An antibody Fv against a HAD hydrolase

The surface of the HAD hydrolase covered by this antibody Fv consisted of one face of a helix, the end of that helix, and the strands and loops beside it. It offered both hydrophobic side chains and polar groups, including exposed backbone. All structures and binding effects described here were predicted by computation, and none was measured.

Target sequence: MSEDSSDWVGVDFDSTLAYLDEWQGKFHLGKPIPAMVAFVRSLLEQGKEVRVMTARVCPDPDYTEEELEEIHRLIEDWTEEHIGTRLSATCMKDRYMIALFDDKAFHVTPNTGIVHIPEDE

Starting Fv: VH: EVQLVQSGAEVKKPGASVKVSCKASGYTFTDYWMHWVRQAPGQGLEWIGGIEPKEIFIIYRRKFQGRVTMTADTSTSTVYMELSSLRSEDTAVYYCAREDKYSLDYWGQGTLVTVSS VL: DVQVTQSPSSLSASVGDRVTITCRSSQSHSSPSASPYFSWYLHKPGKAPQLLIYETSNRASGVPDRFSGSGSGTDFTLTISSLQPEDFATYYCMQYFLDILTFGQGTKVEIK

Predicted starting complex, target first:
């Protein structure tokens, strides 16, 4: 990790940045969701660092180090091709993440215990 | 010359819906986000949400989620905001406004929506 | 949710006075890359709001140089160096953060 860490925005990959209908393996990435690509480009234009926050790059006993490196490379290449900027991927939330956009997230109002659940399931 | 021209005033009963239009001209419609802002009598400006009209990315203020729908029609350079399940506190002037340089540089003339029984 | 607190809520002033209005964001900003953008608007009854200042300190096109903006971190200021008759209006700041817009509650500037 660089000692000059900057704040970043996390964006989930599957079902958020890329379509996911059926799982086709750890090396297969879906097509870009145009609205989310446009949003990420807006964040980048605002000068925000964006990282892909995804379980795909999480260490797994069944994955080799080479396979994990390849998954990282595939996501980085995907973002360069479809967004126009090469984005890092991570499975770890650190103290510099200022926001997360994720299809499986629910908002919690800070310090209240109030959870906001979307009406449309 | 950039212009945002909104539909006319509306009077609605509680529980109804209203759809306000905003027609843009004088610029490339799909290059800019459009936002909706309202002002109730005696109140300040309140952001409702925004739409990116090319790819149709939408953000609603949480207060309005579930009651507001925004759409855009690129063939007519028009954005729409529909607010459902109207209440008396939804009485306000509704503005569309174009985003540029992280601010709202051009505004529509406003549309008065009155909700009364 | 982020709150933007504007002060004062109202003030009375005479033509020629120097007027200062402040806004404070409840959101902590740990670095320049995490910072929001701030803008200022003038609003008169029966008219659409008008952009005065964007990105903290830049005057919008056609805005007189008596209007200036400044600020950093969570604190932002609009200054009118010499108030004119057409400047009696309500003023709003607005925070822009990750495509989310938050207005201050407004400051009404009235003739004394």
């Amino acid at each position: 990790m660089s000692e000059d860490s900057s704040d970043w925005v996390g964006v989930d990959f599957d079902s958020t940045l890329a379509y996911l209908d059926e799982w086709q393996g750890k090396f297969h990435l879906g097509k870009p969701i145009p609205a989310m690509v446009a949003f990420v480009r807006s964040l980048l234009e605002q000068g925000k660092e964006v990282r892909v926050m995804t379980a795909r790059v999480c260490p797994d006993p069944d994955y080799t180090e080479e396979e994990l490196e390849e998954i990282h490379r595939l996501i980085e290449d995907w973002t360069e091709e479809h967004i126009g900027t090469r984005l890092s991927a991570t499975c770890m939330k650190d103290r510099y993440m200022i926001a997360l956009f994720d299809d499986k997230a629910f908002h919690v109002t800070p310090n209240t215990g109030i959870v906001h659940i979307p009406e449309d399931e | 010359e950039v212009q945002l021209v909104q539909s006319g005033a509306e009077v609605k009963k509680p529980g109804a819906s209203v759809k306000v239009s905003c027609k843009a001209s004088g610029y490339t419609f799909t290059d800019y986000w459009m936002h909706w802002v309202r002002q109730a009598p005696g109140q300040g400006l309140e952001w409702i949400g925004g739409i990116e009209p090319k790819e149709i990315f939408i953000i609603y203020r949480r207060k309005f989620q579930g009651r507001v729908t925004m759409t855009a029609d690129t063939s007519t350079s028009t954005v729409y905001m529909e607010l459902s399940s109207l209440r008396s506190e939804d009485t306000a002037v509704y503005y569309c406004a174009r985003e540029d340089k992280y601010s709202l540089d051009y505004w529509g003339q406003g549309t008065l929506v009155t909700v009364s029984s | 949710d982020v709150q933007v607190t504007q002060s004062p809520s109202s003030l009375s002033a005479s033509v020629g006075d120097r007027v200062t209005i402040t806004c404070r964001s409840s959101q902590s900003h740990s670095s320049p890359s995490a910072s929001p953008y701030f803008s200022w608007y003038l609003h008169k009854p029966g008219k659409a709001p008008q952009l005065l200042i964007y990105e903290t300190s830049n005057r919008a096109s056609g805005v007189p140089d008596r209007f200036s903006g400044s600020g950093s971190g969570t604190d932002f200021t609009l200054t009118i160096s010499s108030l004119q008759p057409e400047d009696f209006a309500t003023y709003y700041c607005m925070q822009y953060f990750l495509d989310i817009l938050t207005f201050g509650q407004g400051t009404k500037v009235e003739i004394k």

Antibody residues are marked HC or LC for the heavy or light chain and numbered sequentially along each; unmarked residues belong to the target. Each design was built on the best one so far, called the reference, and compared with it. The starting Fv was the first reference.

LC Leu98Tyr, in CDR-L3, made the Fv far less likely to bind, by the model. The leucine had nestled against target Val9, Leu43 and Lys48, with its backbone hydrogen-bonded to Gln46. The variant could not be placed reliably, but a long, rigid ring with a polar tip probably fitted this largely aliphatic patch poorly.

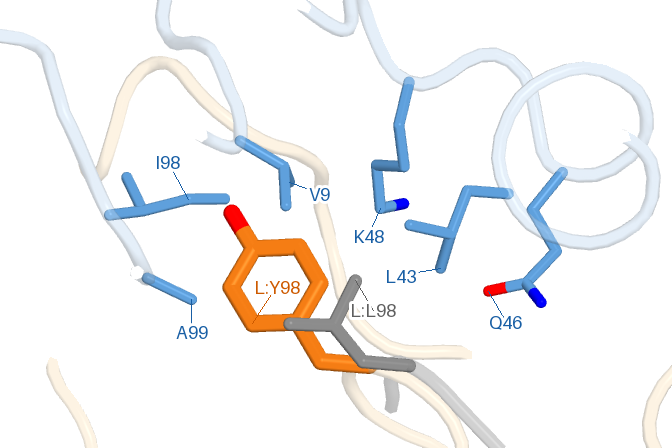
LC Leu98Tyr laid onto the reference pose, with the old side chain gray, the new one orange, and target residues including Val9, Leu43 and Lys48 blue. Only one of the repeated predictions is pictured each time, with dashes for its possible hydrogen bonds; the discussion ignores those that don't recur across predictions.

The next design combined LC Ser31Arg and LC Ser33Glu in CDR-L1 with LC Phe97Leu in CDR-L3, and the modelled interface deteriorated sharply. LC Ser31 had hydrogen-bonded to Asp7, the LC Ser33 backbone had bonded to Lys48, and LC Phe97 had rested on Ile98. Although the new charges looked complementary to the target's, no dependable pose emerged, and the loss could not be assigned to any one substitution.

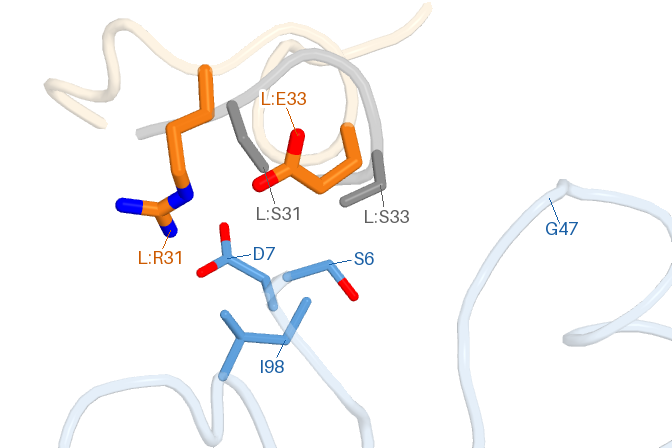
LC Ser31Arg and LC Ser33Glu laid onto the reference pose near target Ser6, Asp7, Gly47 and Ile98.

With HC Glu52Tyr, in CDR-H2, predicted binding became much less likely. The glutamate had only grazed Ala38 on the helix. There may have been no room for a ring, though the variant's placement was too uncertain to show this.

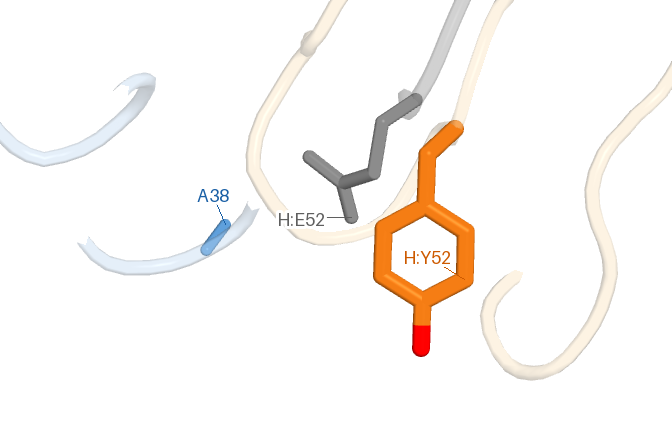
HC Glu52Tyr beside target Ala38.

LC Tyr96Leu caused the modelled interface to deteriorate. This CDR-L3 tyrosine had lain against Gln46 at the end of the helix. The variant gave no trustworthy pose; a flat ring plausibly supported the glutamine better than a branched aliphatic group could.

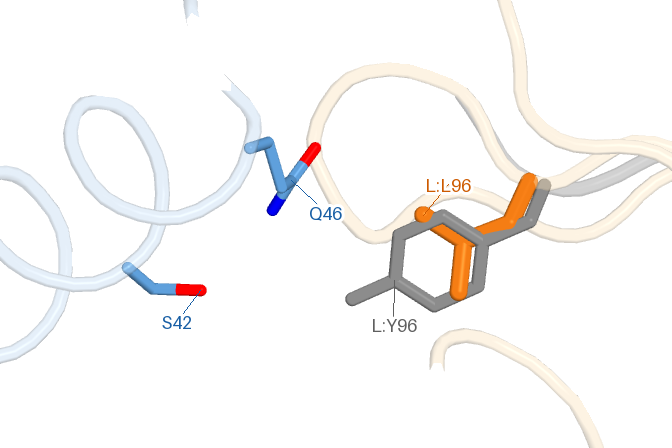
LC Tyr96Leu with target Ser42 and Gln46.

HC Tyr102Ser, in CDR-H3, left the Fv less likely to bind, by the model. The tyrosine had packed against Gln46 and hydrogen-bonded to the backbone of Glu45. Serine kept a hydroxyl but presumably lacked the reach for either role, and its contacts could not be established.

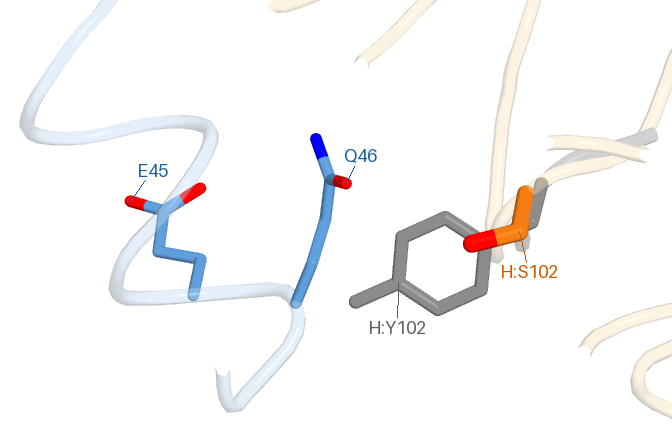
HC Tyr102Ser with target Glu45 and Gln46.

After LC Ala34Val, in CDR-L1, the modelled interface deteriorated greatly. The alanine had sat against Asp7 and Ile98, between serines whose backbones bonded to Lys48. A side chain branching so near the backbone may have disturbed that loop, although there was no reliable pose to confirm it.

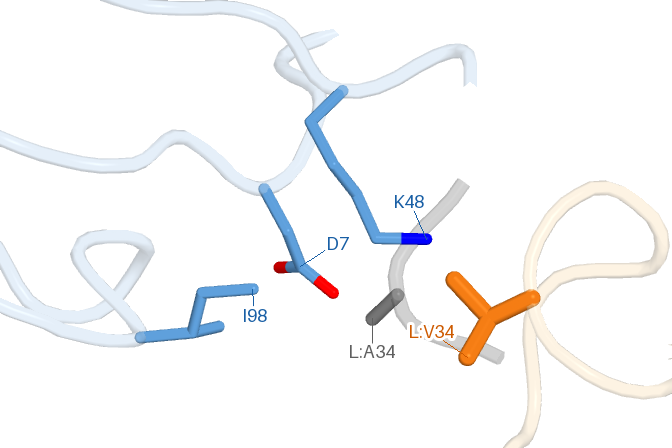
LC Ala34Val laid onto the reference pose among target Asp7, Lys48 and Ile98.

LC Asp99Leu, in CDR-L3, made binding far less likely in the model. The aspartate had touched Phe39 and hydrogen-bonded to Ser42 and Gln46. The variant found no convincing placement, perhaps because a leucine side chain offered those polar groups no partner.

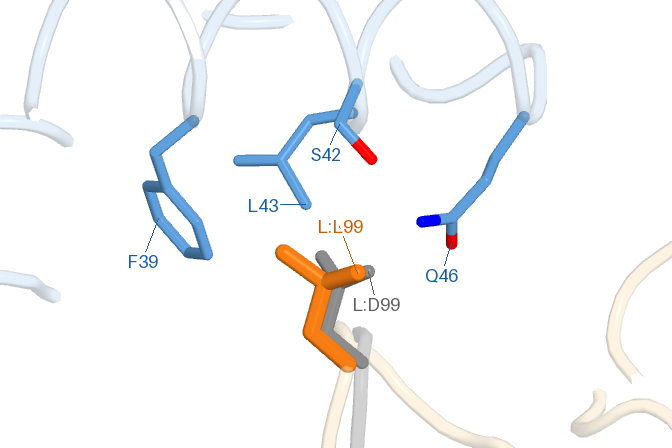
LC Asp99Leu facing target Phe39, Ser42, Leu43 and Gln46.

HC Glu52Thr led to a large deterioration of the modelled interface. The pose was again uncertain, and the glutamate's glancing contact with Ala38 did not explain the result. Since smaller and larger replacements had both failed, something other than size, possibly the charge, seemed to matter.

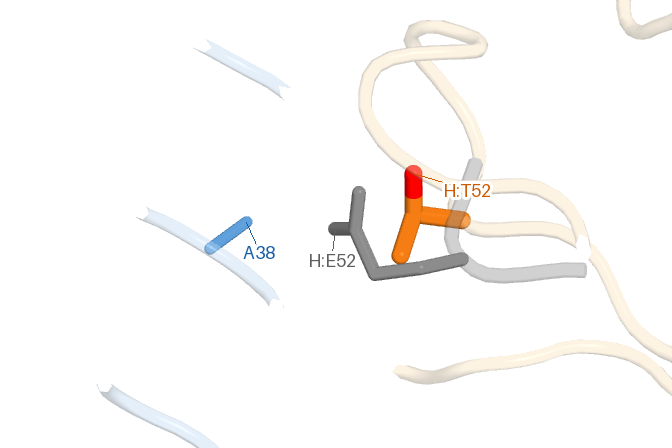
HC Glu52Thr beside target Ala38.

With LC Asp99Thr, the modelled interface improved. Threonine kept the hydrogen bond to Gln46 and gave up the contacts with Ser42 and Phe39, while HC Trp33 now packed against Phe39. A compact, neutral side chain may have satisfied the glutamine without the cost of burying a charge. This design replaced the starting Fv as the reference.

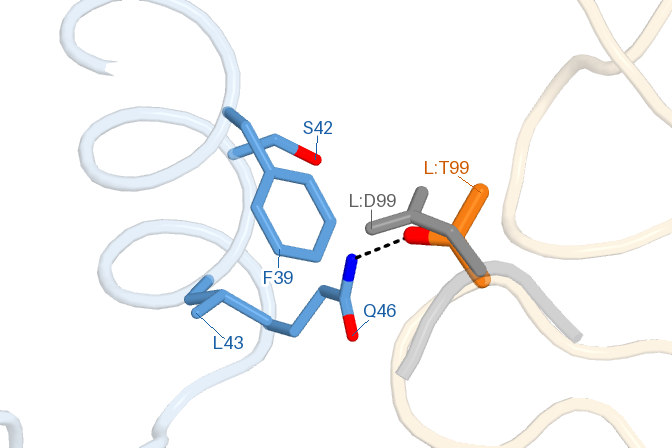
LC Asp99Thr facing target Phe39, Ser42, Leu43 and Gln46.

HC Asp100Glu, in CDR-H3, left the predicted likelihood of binding essentially unchanged. Neither acid made lasting contact with the target, so the extra methylene apparently mattered little. The reference stayed as it was.

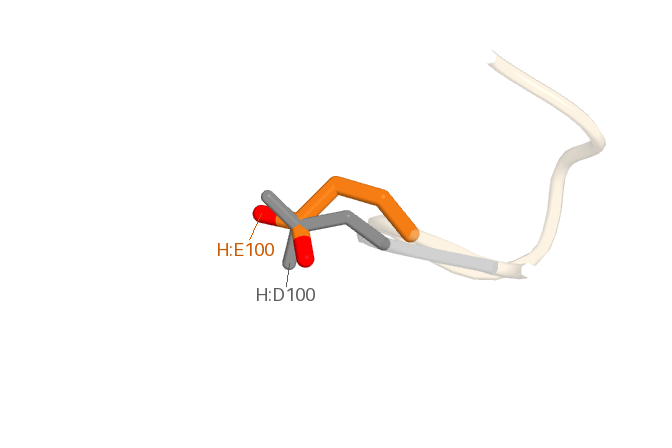
HC Asp100Glu, with no target residue near enough to draw.

LC Ala34Ile made the Fv less likely to bind, by the model. In this reference the alanine packed only against Asp7. Isoleucine reached Ile98 as well, but the backbone hydrogen bond from LC Ser35 to Lys48 disappeared. Together with the valine result, this suggested that branched bulk unsettled the loop at a cost greater than any packing gained.

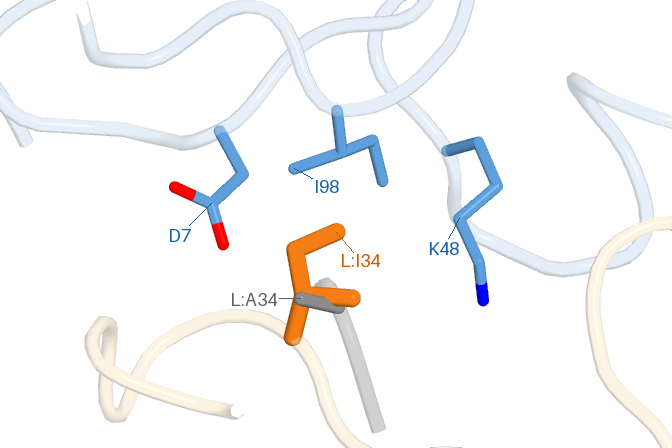
LC Ala34Ile among target Asp7, Lys48 and Ile98.

HC Pro53Leu, in CDR-H2, made the Fv more likely to bind, by the model. Neither residue consistently touched the target, although on the other chain LC Ala34 regained its contact with Ile98. Releasing the proline's backbone constraint may have let the Fv settle differently, but the contacts gave no direct explanation. The substitution joined LC Asp99Thr in the reference.

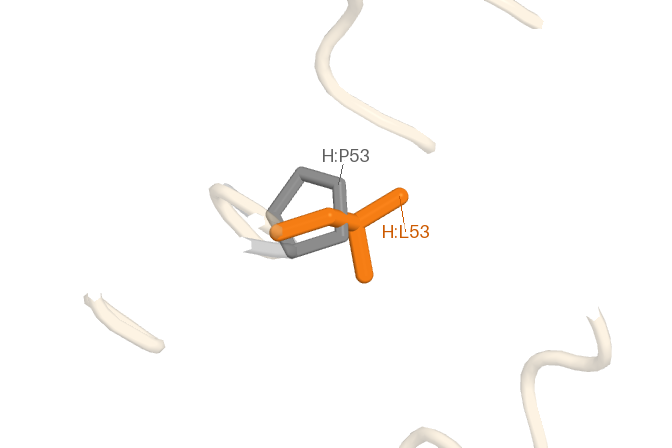
HC Pro53Leu, with no target residue near enough to draw.

On introducing LC Tyr96Val, the modelled interface deteriorated severely. The ring that had lain against Gln46 was gone, and the Fv could not be positioned with confidence. As with leucine, an aliphatic side chain seemed a poor replacement for that broad surface.

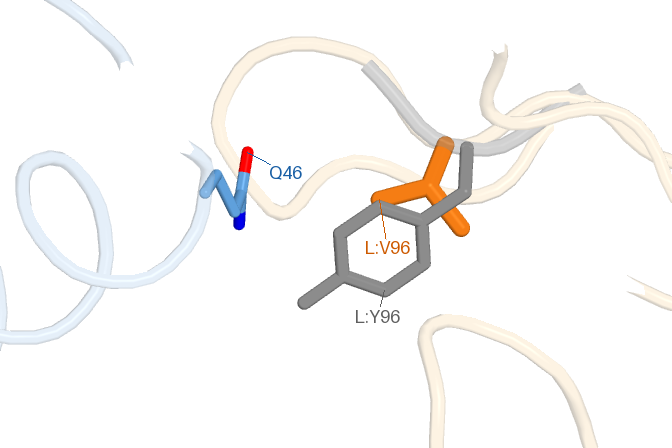
LC Tyr96Val beside target Gln46.

LC Thr99Leu made predicted binding much less likely. It removed the hydroxyl available to bond with Gln46 and yielded no reliable pose. Leucine had now failed in place of both aspartate and threonine, pointing to a need for hydrogen bonding here.

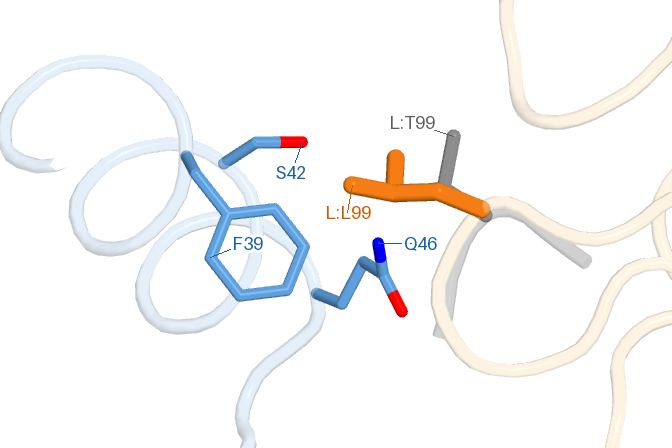
LC Thr99Leu facing target Phe39, Ser42 and Gln46.

HC Phe57Tyr, LC Tyr96Thr and LC Thr99Gln came together, and the modelled interface deteriorated greatly. HC Phe57, in CDR-H2, had covered Ala35, Met36 and Phe39, while both light-chain residues had engaged Gln46. A hydroxyl on the hydrophobic patch, the lost ring or an overlong polar side chain could each have hurt; without a credible pose or separate tests, they could not be told apart.

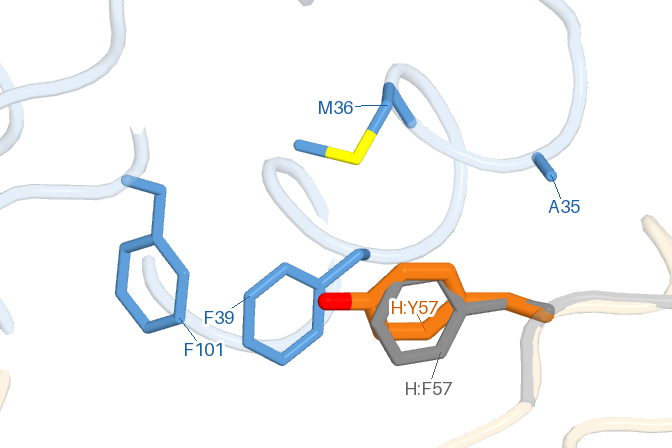
HC Phe57Tyr laid onto the reference pose against target Ala35, Met36, Phe39 and Phe101.

HC Ile56Gly, HC Asp100Glu and LC Ala34Gly were combined, and the modelled interface improved. HC position 56, in CDR-H2, only skimmed Ala35 before and after, and HC position 100 still had no stable target contact. LC Gly34 merely brushed Asp7, Lys48 and Ile98, where alanine had packed against Asp7 and Ile98, and LC Ser31 gained a backbone hydrogen bond to Asp7. Glycine may have let CDR-L1 present its backbone better, but no substitution could be credited alone, and HC Asp100Glu by itself had earlier been neutral. All three were carried forward.

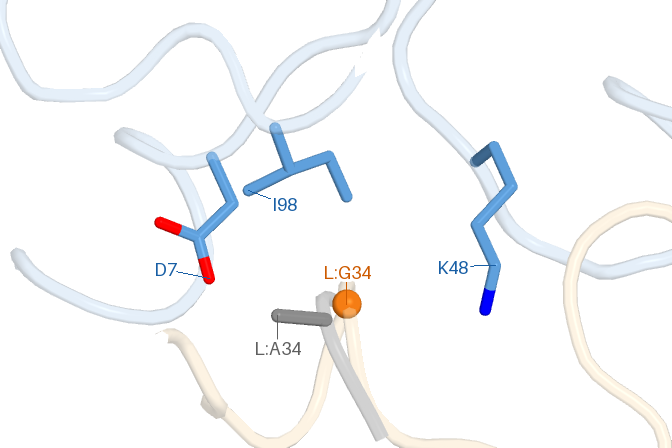
LC Ala34Gly among target Asp7, Lys48 and Ile98.

That design was the best overall, carrying HC Pro53Leu, HC Ile56Gly, HC Asp100Glu, LC Ala34Gly and LC Asp99Thr. By the model it was far more likely to bind than the starting Fv, and its interface was predicted with confidence.

Final Fv: VH: EVQLVQSGAEVKKPGASVKVSCKASGYTFTDYWMHWVRQAPGQGLEWIGGIELKEGFIIYRRKFQGRVTMTADTSTSTVYMELSSLRSEDTAVYYCAREEKYSLDYWGQGTLVTVSS VL: DVQVTQSPSSLSASVGDRVTITCRSSQSHSSPSGSPYFSWYLHKPGKAPQLLIYETSNRASGVPDRFSGSGSGTDFTLTISSLQPEDFATYYCMQYFLTILTFGQGTKVEIK

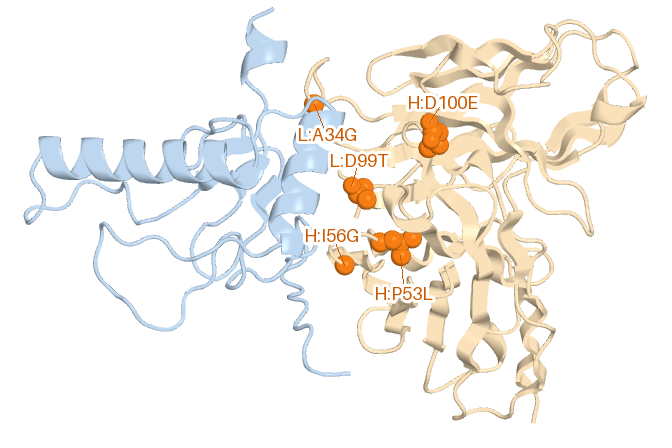
The whole final complex, with the target pale blue, the Fv pale orange and side chains that differ from the start as orange spheres.

The predictions favored a binder that surrounded target Gln46, with tyrosines at HC 102, LC 37 and LC 96 and a short hydrogen-bonding residue at LC 99, where threonine was the best tried. They favored keeping hydrophobic cover on either side: HC Phe57 over Ala35, Met36 and Phe39, LC Leu98 against Val9 and Leu43, and LC Phe97 on Ile98, although neither phenylalanine was varied alone. HC Glu55 against Pro34 and Ala38, and HC Arg62 against His107 and His116, persisted untested. Near Asp7 and Lys48, the preferred CDR-L1 bonded through its serines, largely by their backbones, and had glycine or alanine at LC 34. The changes to avoid, by the model, were branched bulk at LC 34, aliphatic residues at LC 96, tyrosine at LC 98, leucine at LC 99, shortening HC Tyr102, and replacing HC Glu52, however slight its contact appeared.